# An antibody Fv against the helical face of a KTSC domain

The binder covered a largely helical surface of a KTSC domain-containing protein from Pseudomonadota. Aromatic and charged side chains lay side by side on this face, with loop residues and a strand tyrosine at its borders.

Target sequence: MDRQSVVSSNLAEVGYDPNLETLEVQFKSGGIYQYFNVPAFMYERLMSADSLGRFFNTEIKGHYPEAKV

Starting Fv: VH: EVQLVESGGGLVKPGGSLKLSCAASGFTVNSAFMSWVRQTPEKRLEWVAMILSRLGGTYYPDSVKGRFTISRDNAKNTLYLQMSSLRSEDTAMYYCARQNFLFFFEYWGQGTLVTVSS VL: DIQMTQSPASQSASLGESVTITCLASQTDEKYFAWYQQKPGKSPQLLIYAASNLMDGVPSRFSGSGSGTKFSFKISSLQAEDFVSYYCQQSVGWPITFGGGTKLEIK

Modelled complex:
């Protein structure tokens, strides 16, 4: 999945596929994870948040099925 | 400076159609979450449409879904609300509003009045 | 839909008094809860975001609090310009909804 670099203390890159409703995150620690059934508005909230890392940890992590890539 | 200026309101008969415009300045309309919010004669506030900034996905409450369409023209920096099958309960002041990522309405226009009456 | 019950619908008070406005929500998250002021003939203005945070330029006599299903908005030491309308709003669920409003009137 195509990803873009982001400004965050713990996220390195973020990508989103609106047809699959799948968010892909590369962490600065090196891990790559996919999050499923993430609505497009949640992706857009994440990318517009004042802290992407904090929004991700509070609103996405643990709220959607995930898999390590 | 962020400014939003609505236009296109007026008197229309039930079953009619009307297209509202919102001219934006101080930002690009596709860089923000944008909504239409209406205020009824009873002073109730009702959100009626939203368009996402990046992907352009649209959202509506059931009360207007299928009758209202939000859209934008990025070249004109303008937001639109196409209204059809209008009913008397659609009578309201219609505001264009810009939202932050929490979907709070930080900037509002002055509104344009839509009156649906026989 | 998230049901929003704002009370009172109207309130009379004197200059210098304090008032409290309440919103009950069927489900909520304080991060996604806001308060607006609307002066006659004007559009609404965001005053408080995330239940308790004042927007820049909002006087400290305004405050918000709450969690769970109950949220409160308080104005201390009422000024003449405060006798206008106030609305709560949630964005935790779809559709985005507002409370029914509270009109403050000078006694």
């Amino acid at each position: 999945m195509d990803r873009q670099s982001v400004v965050s203390s713990n996220l390195a890159e973020v990508g989103y596929d609106p047809n699959l409703e799948t968010l892909e995150v590369q962490f600065k620690s090196g891990g790559i994870y996919q999050y499923f059934n993430v609505p497009a508005f949640m992706y857009e909230r994440l990318m517009s948040a004042d802290s992407l890392g904090r929004f991700f940890n509070t609103e996405i992590k643990g709220h959607y099925p995930e898999a390590k890539v | 400076e962020v400014q939003l200026v609505e236009s296109g309101g007026g008197l229309v008969k039930p079953g009619g159609s009307l297209k509202l415009s919102c001219a934006a300045s101080g930002f690009t309309v596709n860089s923000a979450f944008m909504s239409w919010v209406r205020q009824t004669p009873e002073k109730r506030l009702e959100w009626v449409a939203m368009i996402l900034s990046r992907l352009g996905g649209t959202y509506y409450p059931d009360s207007v879904k299928g009758r209202f369409t939000i859209s934008r023209d990025n070249a004109k920096n303008t937001l639109y609300l196409q209204m059809s099958s209008l009913r008397s309960e659609d009578t309201a002041m219609y505001y264009c509003a810009r939202q932050n990522f929490l979907f709070f309405f930080e900037y509002w226009g002055q509104g344009t009045l839509v009156t649906v009456s026989s | 839909d998230i049901q929003m019950t704002q009370s009172p619908a109207s309130q009379s008070a004197s200059l210098g008094e304090s008032v409290t406005i309440t919103c009950l929500a069927s489900q909520t998250d304080e991060k996604y809860f806001a308060w607006y002021q609307q002066k006659p003939g004007k559009s609404p203005q965001l005053l408080i975001y995330a239940a308790s945070n004042l927007m820049d330029g909002v006087p400290s006599r305004f405050s918000g609090s709450g969690s769970g299903t109950k949220f409160s908005f308080k104005i201390s030491s009422l000024q003449a310009e405060d006798f206008v309308s106030y609305y709560c709003q949630q964005s935790v669920g779809w559709p985005i909804t507002f409370g029914g409003g509270t009109k403050l009137e000078i006694k």

Binder residues are marked HC or LC for the heavy or light chain and numbered sequentially along each chain, while unmarked residues belong to the target. All structures and binding outcomes here were computed, and none was measured. Each mutant was made from, and compared with, the best design at that point, called the template.

## Contacts around F41, E44 and R45

HC L52F was assessed first, and the predicted verdict was a large loss. In CDR-H2, the leucine had rested against A40, F41 and E44, whereas the mutant could not be placed reliably on the target. A phenyl ring kept the hydrophobic character but may have been the wrong shape for this stretch of helix.

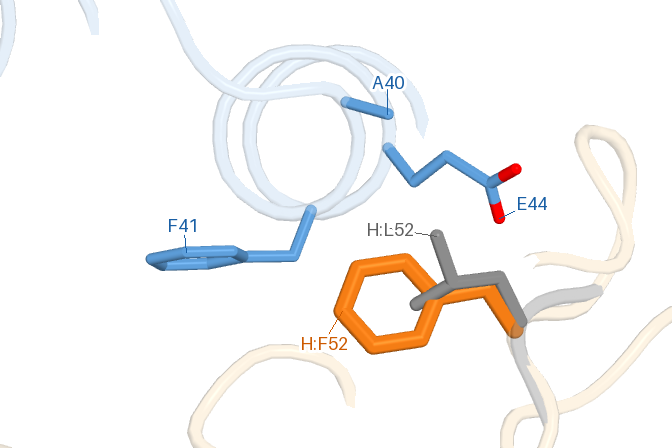
HC L52F laid onto the template's pose, with the old side chain in gray, the new one in orange and target residues A40, F41 and E44 in blue. Here and below, any dashes link polar atoms that lie close in one sampled model; the text counts only contacts that most of the models share.

With LC Y32Q, the Fv was predicted to bind far less tightly. This CDR-L1 tyrosine had lain against R45 and hydrogen-bonded to E59, and no dependable pose emerged without it. Glutamine could still offer hydrogen bonds, but probably could not replace a flat ring beside the arginine.

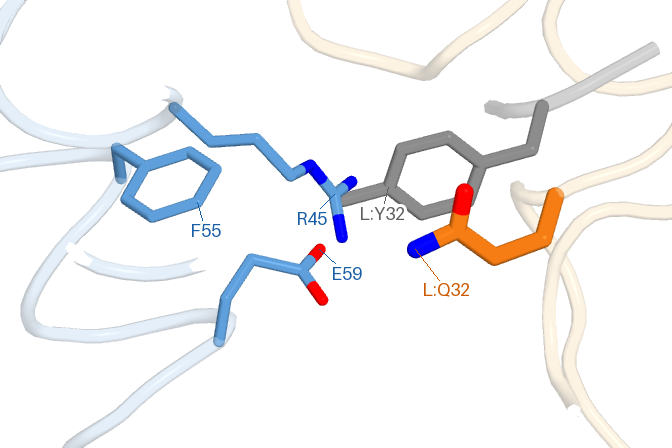
LC Y32Q with target residues R45, F55 and E59.

The next edit was HC F33K, which gave a far looser modelled binder than the template. The CDR-H1 phenylalanine had covered E44 and S48, while the mutant's placement was uncertain. Although lysine complemented E44 in charge, the result suggested that the ring's broad surface mattered more.

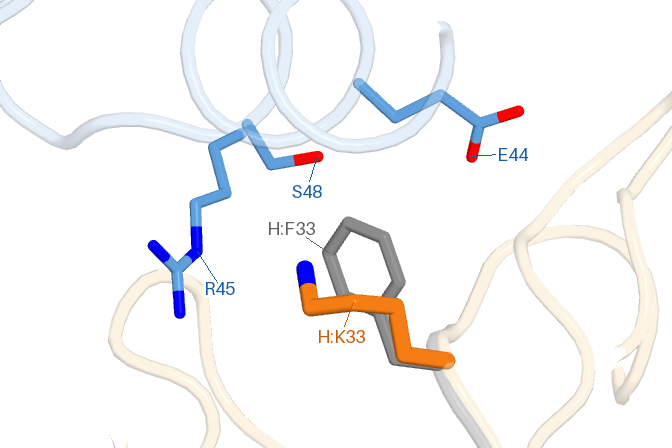
HC F33K laid onto the template's pose, beside target residues E44, R45 and S48.

For LC Y32E, the computed verdict was a badly impaired binder. No clear binding mode replaced the tyrosine's contacts with R45 and E59. Repulsion from E59 may have contributed, but neutral glutamine had also fared poorly, making loss of the phenol ring the simpler explanation for both.

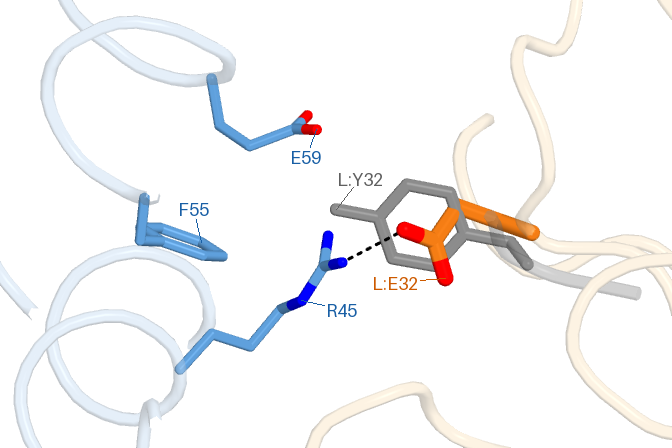
LC Y32E with target residues R45, F55 and E59.

HC L52S came out as a large predicted loss. Serine offered little nonpolar surface for A40, F41 and E44, which the leucine had touched, and the complex was poorly defined. With both a larger and a smaller residue disfavored, the site appeared to need a close fit.

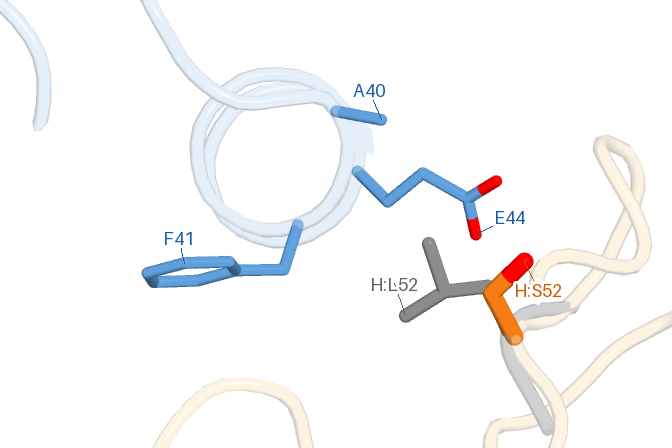
HC L52S laid onto the template's pose, beside target residues A40, F41 and E44.

With HC F103L, modelled binding was much weaker. The CDR-H3 phenylalanine had met both F41 and R45, and the mutant had no trustworthy pose. Leucine presumably lacked the reach and flat face that suit an aromatic or arginine partner.

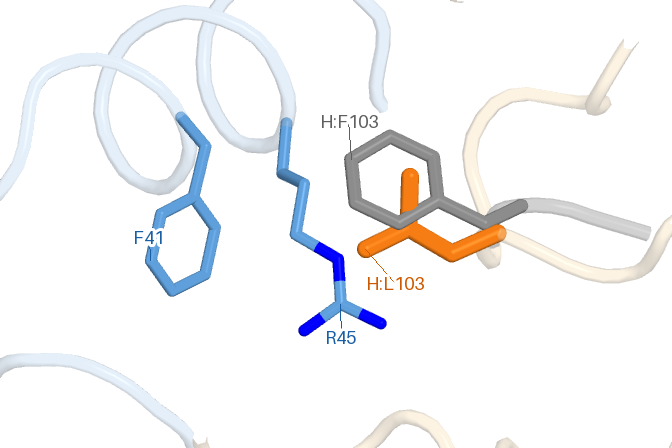
HC F103L with target residues F41 and R45.

## CDR-H2 along the A40 to M47 stretch

HC L52I was the edit under test, and it produced a far looser predicted binder than the template. Whether the contacts with A40, F41 and E44 survived was unclear, as the pose was unreliable. Isoleucine matched leucine in size but branched nearer the backbone, so the substitutions here together pointed to a need for leucine's particular shape.

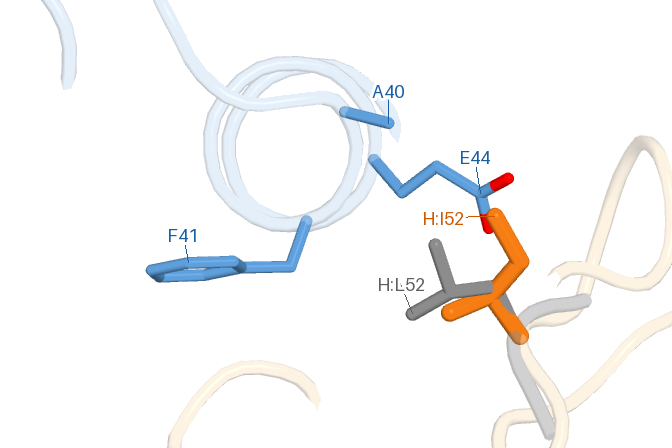
HC L52I laid onto the template's pose, beside target residues A40, F41 and E44.

The HC Y59F mutant was computed to be severely impaired. The tyrosine had leaned on F41, and removing only its hydroxyl left the Fv without a convincing placement. The contacts did not explain this, since the hydroxyl had shown no bond to the target in the template.

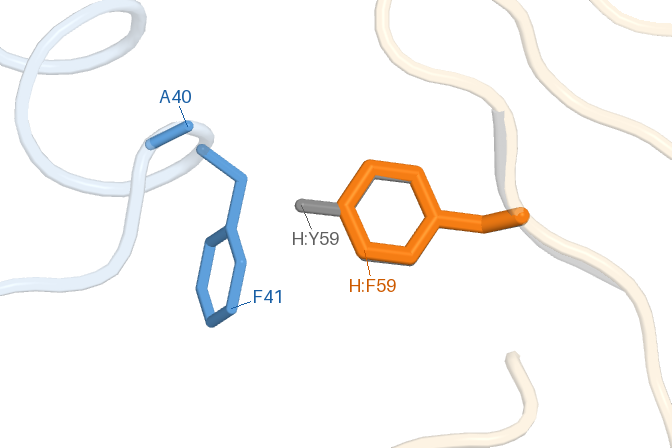
HC Y59F laid onto the template's pose, beside target residues A40 and F41.

HC S53T was assessed as a heavy predicted loss. The serine had hydrogen-bonded to E44 through both backbone and side chain, whereas the mutant gave no settled complex. Threonine retained a hydroxyl, so its extra methyl may have crowded the loop where it approached E44.

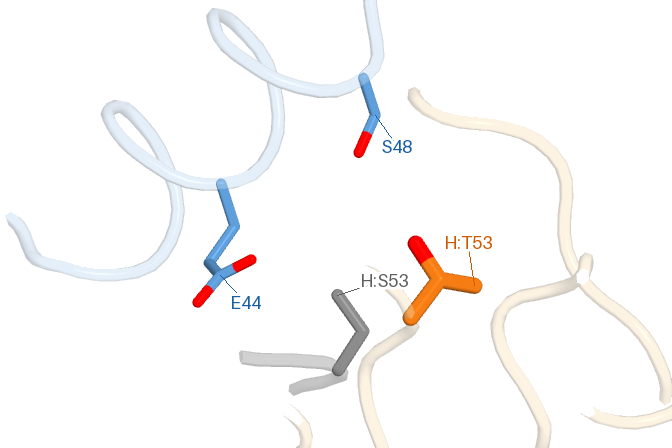
HC S53T with target residues E44 and S48.

With HC L55D, the Fv was expected to bind far more weakly. The leucine had nestled against Y16, A40 and E44, with a backbone hydrogen bond to E44, but the mutant's position was left in doubt. Aspartate probably sacrificed nonpolar contact while bringing a negative charge close to the glutamate.

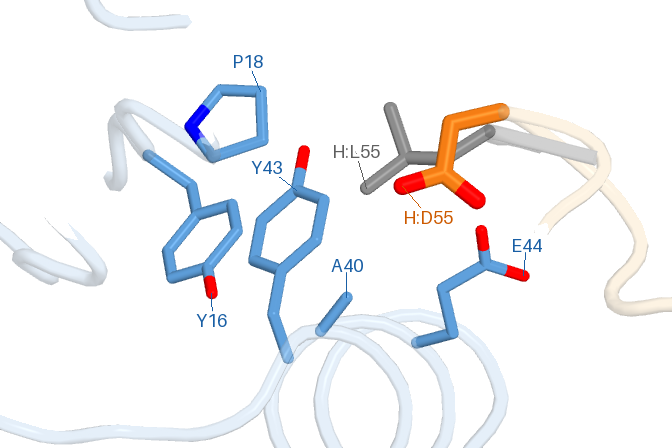
HC L55D laid onto the template's pose, among target residues Y16, P18, A40, Y43 and E44.

Next came HC S53R, a much looser modelled binder than the template. No credible pose showed a salt bridge replacing the serine's hydrogen bonds to E44. As with threonine, the likeliest reading was that the position had little room beyond a serine.

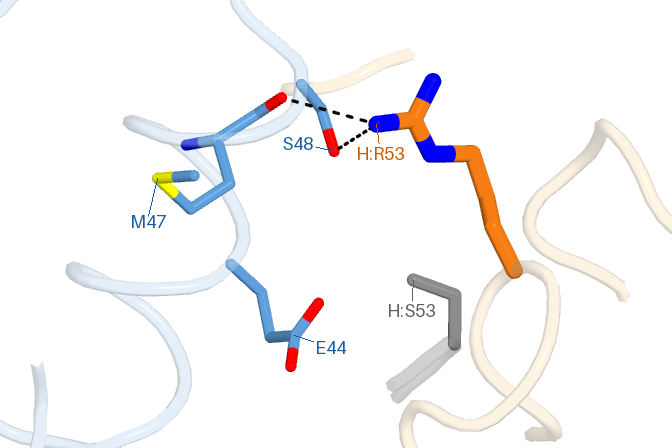
HC S53R with target residues E44, M47 and S48.

For HC R54I, the predicted verdict was an improved binder, and it replaced the starting design as the template. Isoleucine kept the arginine's backbone hydrogen bond to E44 and its contact with E44 and M47, but gave up a hydrogen bond to the M47 backbone. HC F33 also lost touch with S48, and HC S53 lost its side-chain bond to E44. A compact nonpolar group beside the methionine apparently outweighed these losses.

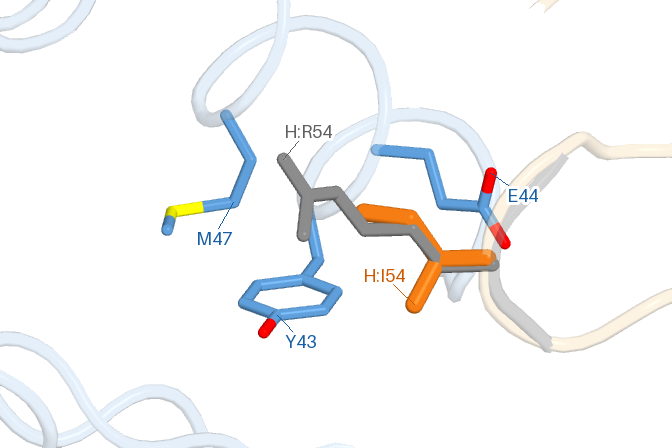
HC R54I with target residues Y43, E44 and M47.

HC L55P registered a large predicted loss against the new template. There the leucine had contacted Y16, Y43 and E44 and kept its backbone bond to E44, while the mutant could not be positioned with confidence. Proline had no amide hydrogen to donate and may have bent the loop; like aspartate, it also removed the leucine's nonpolar reach.

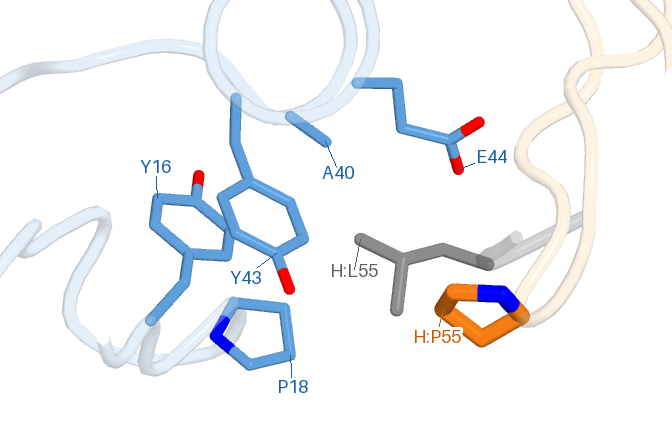
HC L55P laid onto the template's pose, among target residues Y16, P18, A40, Y43 and E44.

## CDR-H3 beside S48, A49 and F55

With HC F101Y, the Fv was predicted to bind more tightly, and the edit joined HC R54I in the template. Tyrosine preserved the backbone hydrogen bond to R45 and the contacts with S48, A49 and F55, though not with D50. Elsewhere, HC F33 regained S48, and LC D29 came close to the like-charged E59. The hydroxyl may have suited this partly polar edge, but it made no new bond to the target, so the cause of the gain remained uncertain.

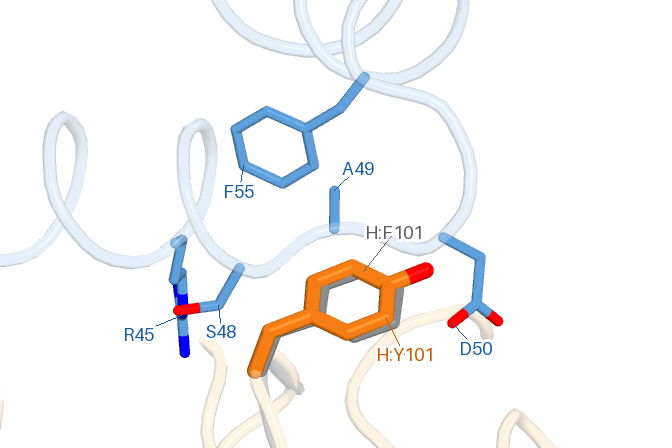
HC F101Y with target residues R45, S48, A49, D50 and F55.

## CDR-L3 and the rim of CDR-H2

The edit LC G93T yielded a far looser modelled binder than the template. Neither residue at this CDR-L3 position made a lasting contact with the target. The only contact change, LC D29 parting from E59, would ordinarily have been favorable and did not explain the loss. The loop may have needed a backbone conformation open to glycine.

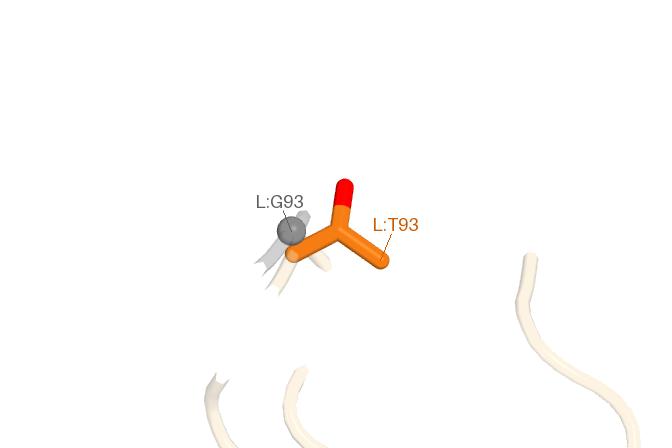
LC G93T, with no target residue near enough to be drawn.

For HC G57I, the computed verdict was an improved binder, and the edit was carried into the template. The CDR-H2 glycine had made no consistent contact, and isoleucine only grazed A40. A little extra nonpolar cover or a stiffer loop might have helped, but so light a contact could not settle the reason.

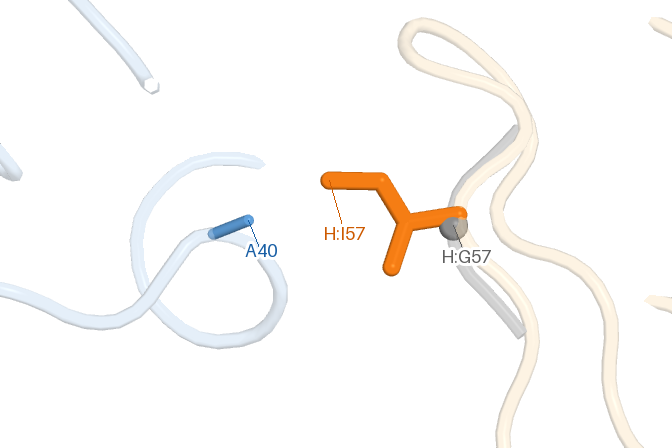
HC G57I with target residue A40.

LC S91Y was judged a large predicted loss, leaving the template unchanged. The CDR-L3 serine had made a backbone hydrogen bond to R45, whereas tyrosine held no stable contact. HC Y59 gained a hydrogen bond to the F41 backbone, but LC Y32 lost R45, LC W94 lost F41 and HC F33 lost S48. The bulky ring had probably shifted how both chains sat on the helix.

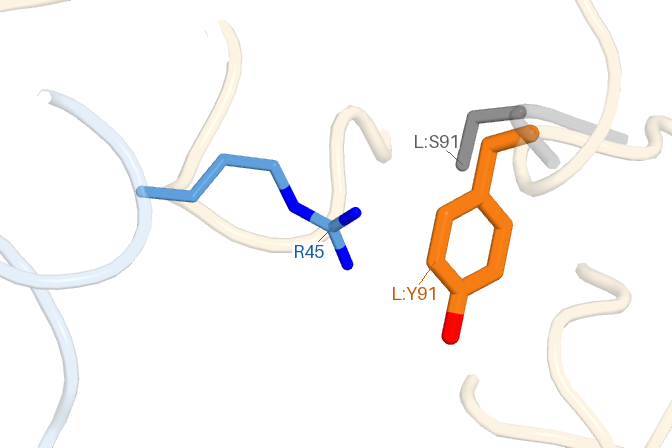
LC S91Y with target residue R45.

## The interface as a whole

The best design carried HC R54I, HC G57I and HC F101Y. It was predicted to be a far better binder than the starting Fv, and its interface was modelled with confidence.

Final Fv: VH: EVQLVESGGGLVKPGGSLKLSCAASGFTVNSAFMSWVRQTPEKRLEWVAMILSILGITYYPDSVKGRFTISRDNAKNTLYLQMSSLRSEDTAMYYCARQNYLFFFEYWGQGTLVTVSS VL: DIQMTQSPASQSASLGESVTITCLASQTDEKYFAWYQQKPGKSPQLLIYAASNLMDGVPSRFSGSGSGTKFSFKISSLQAEDFVSYYCQQSVGWPITFGGGTKLEIK

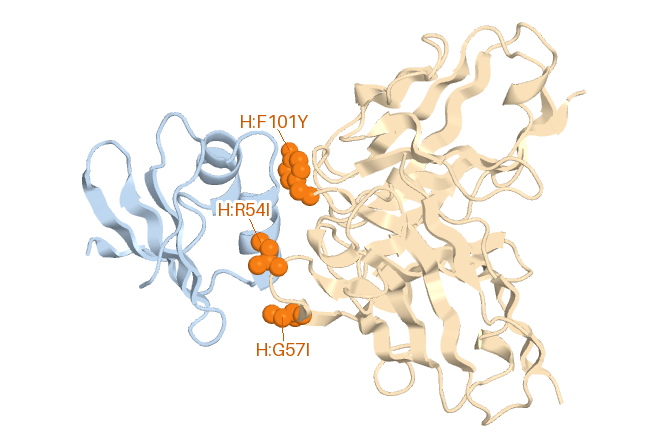
The final complex, with the target in pale blue, the binder in pale orange and the side chains that differ from the start as orange spheres.

The predictions favored a binder that surrounded F41, E44 and R45 with closely fitted side chains and backbone hydrogen bonds. In CDR-H2, that meant leucine at HC 52 and HC 55, a small serine at HC 53, and isoleucine both at HC 54 beside M47 and at HC 57 on the rim. The backbone of HC 53 to HC 55 held E44, while backbone bonds at HC Y101 and the small LC S91 held R45.

Aromatic rings supplied much of the remaining modelled interface: HC F33 over E44 and S48, HC Y59 at F41, HC F103 at F41 and R45, HC Y101 near F55, and LC Y32 at R45 and E59. Tyrosine was preferred to phenylalanine at HC 59 and HC 101. LC W94 against F41 and the salt bridge from LC K31 to E59 were also present, though neither position was edited.

The predictions disfavored trading these rings for polar, charged or aliphatic side chains, placing aspartate or proline at HC 55, and adding bulk at HC 53, LC 91 or LC 93. Even conservative swaps were costly at several closely fitted positions, and the positive charges tried near E44 were no substitute for a matching shape.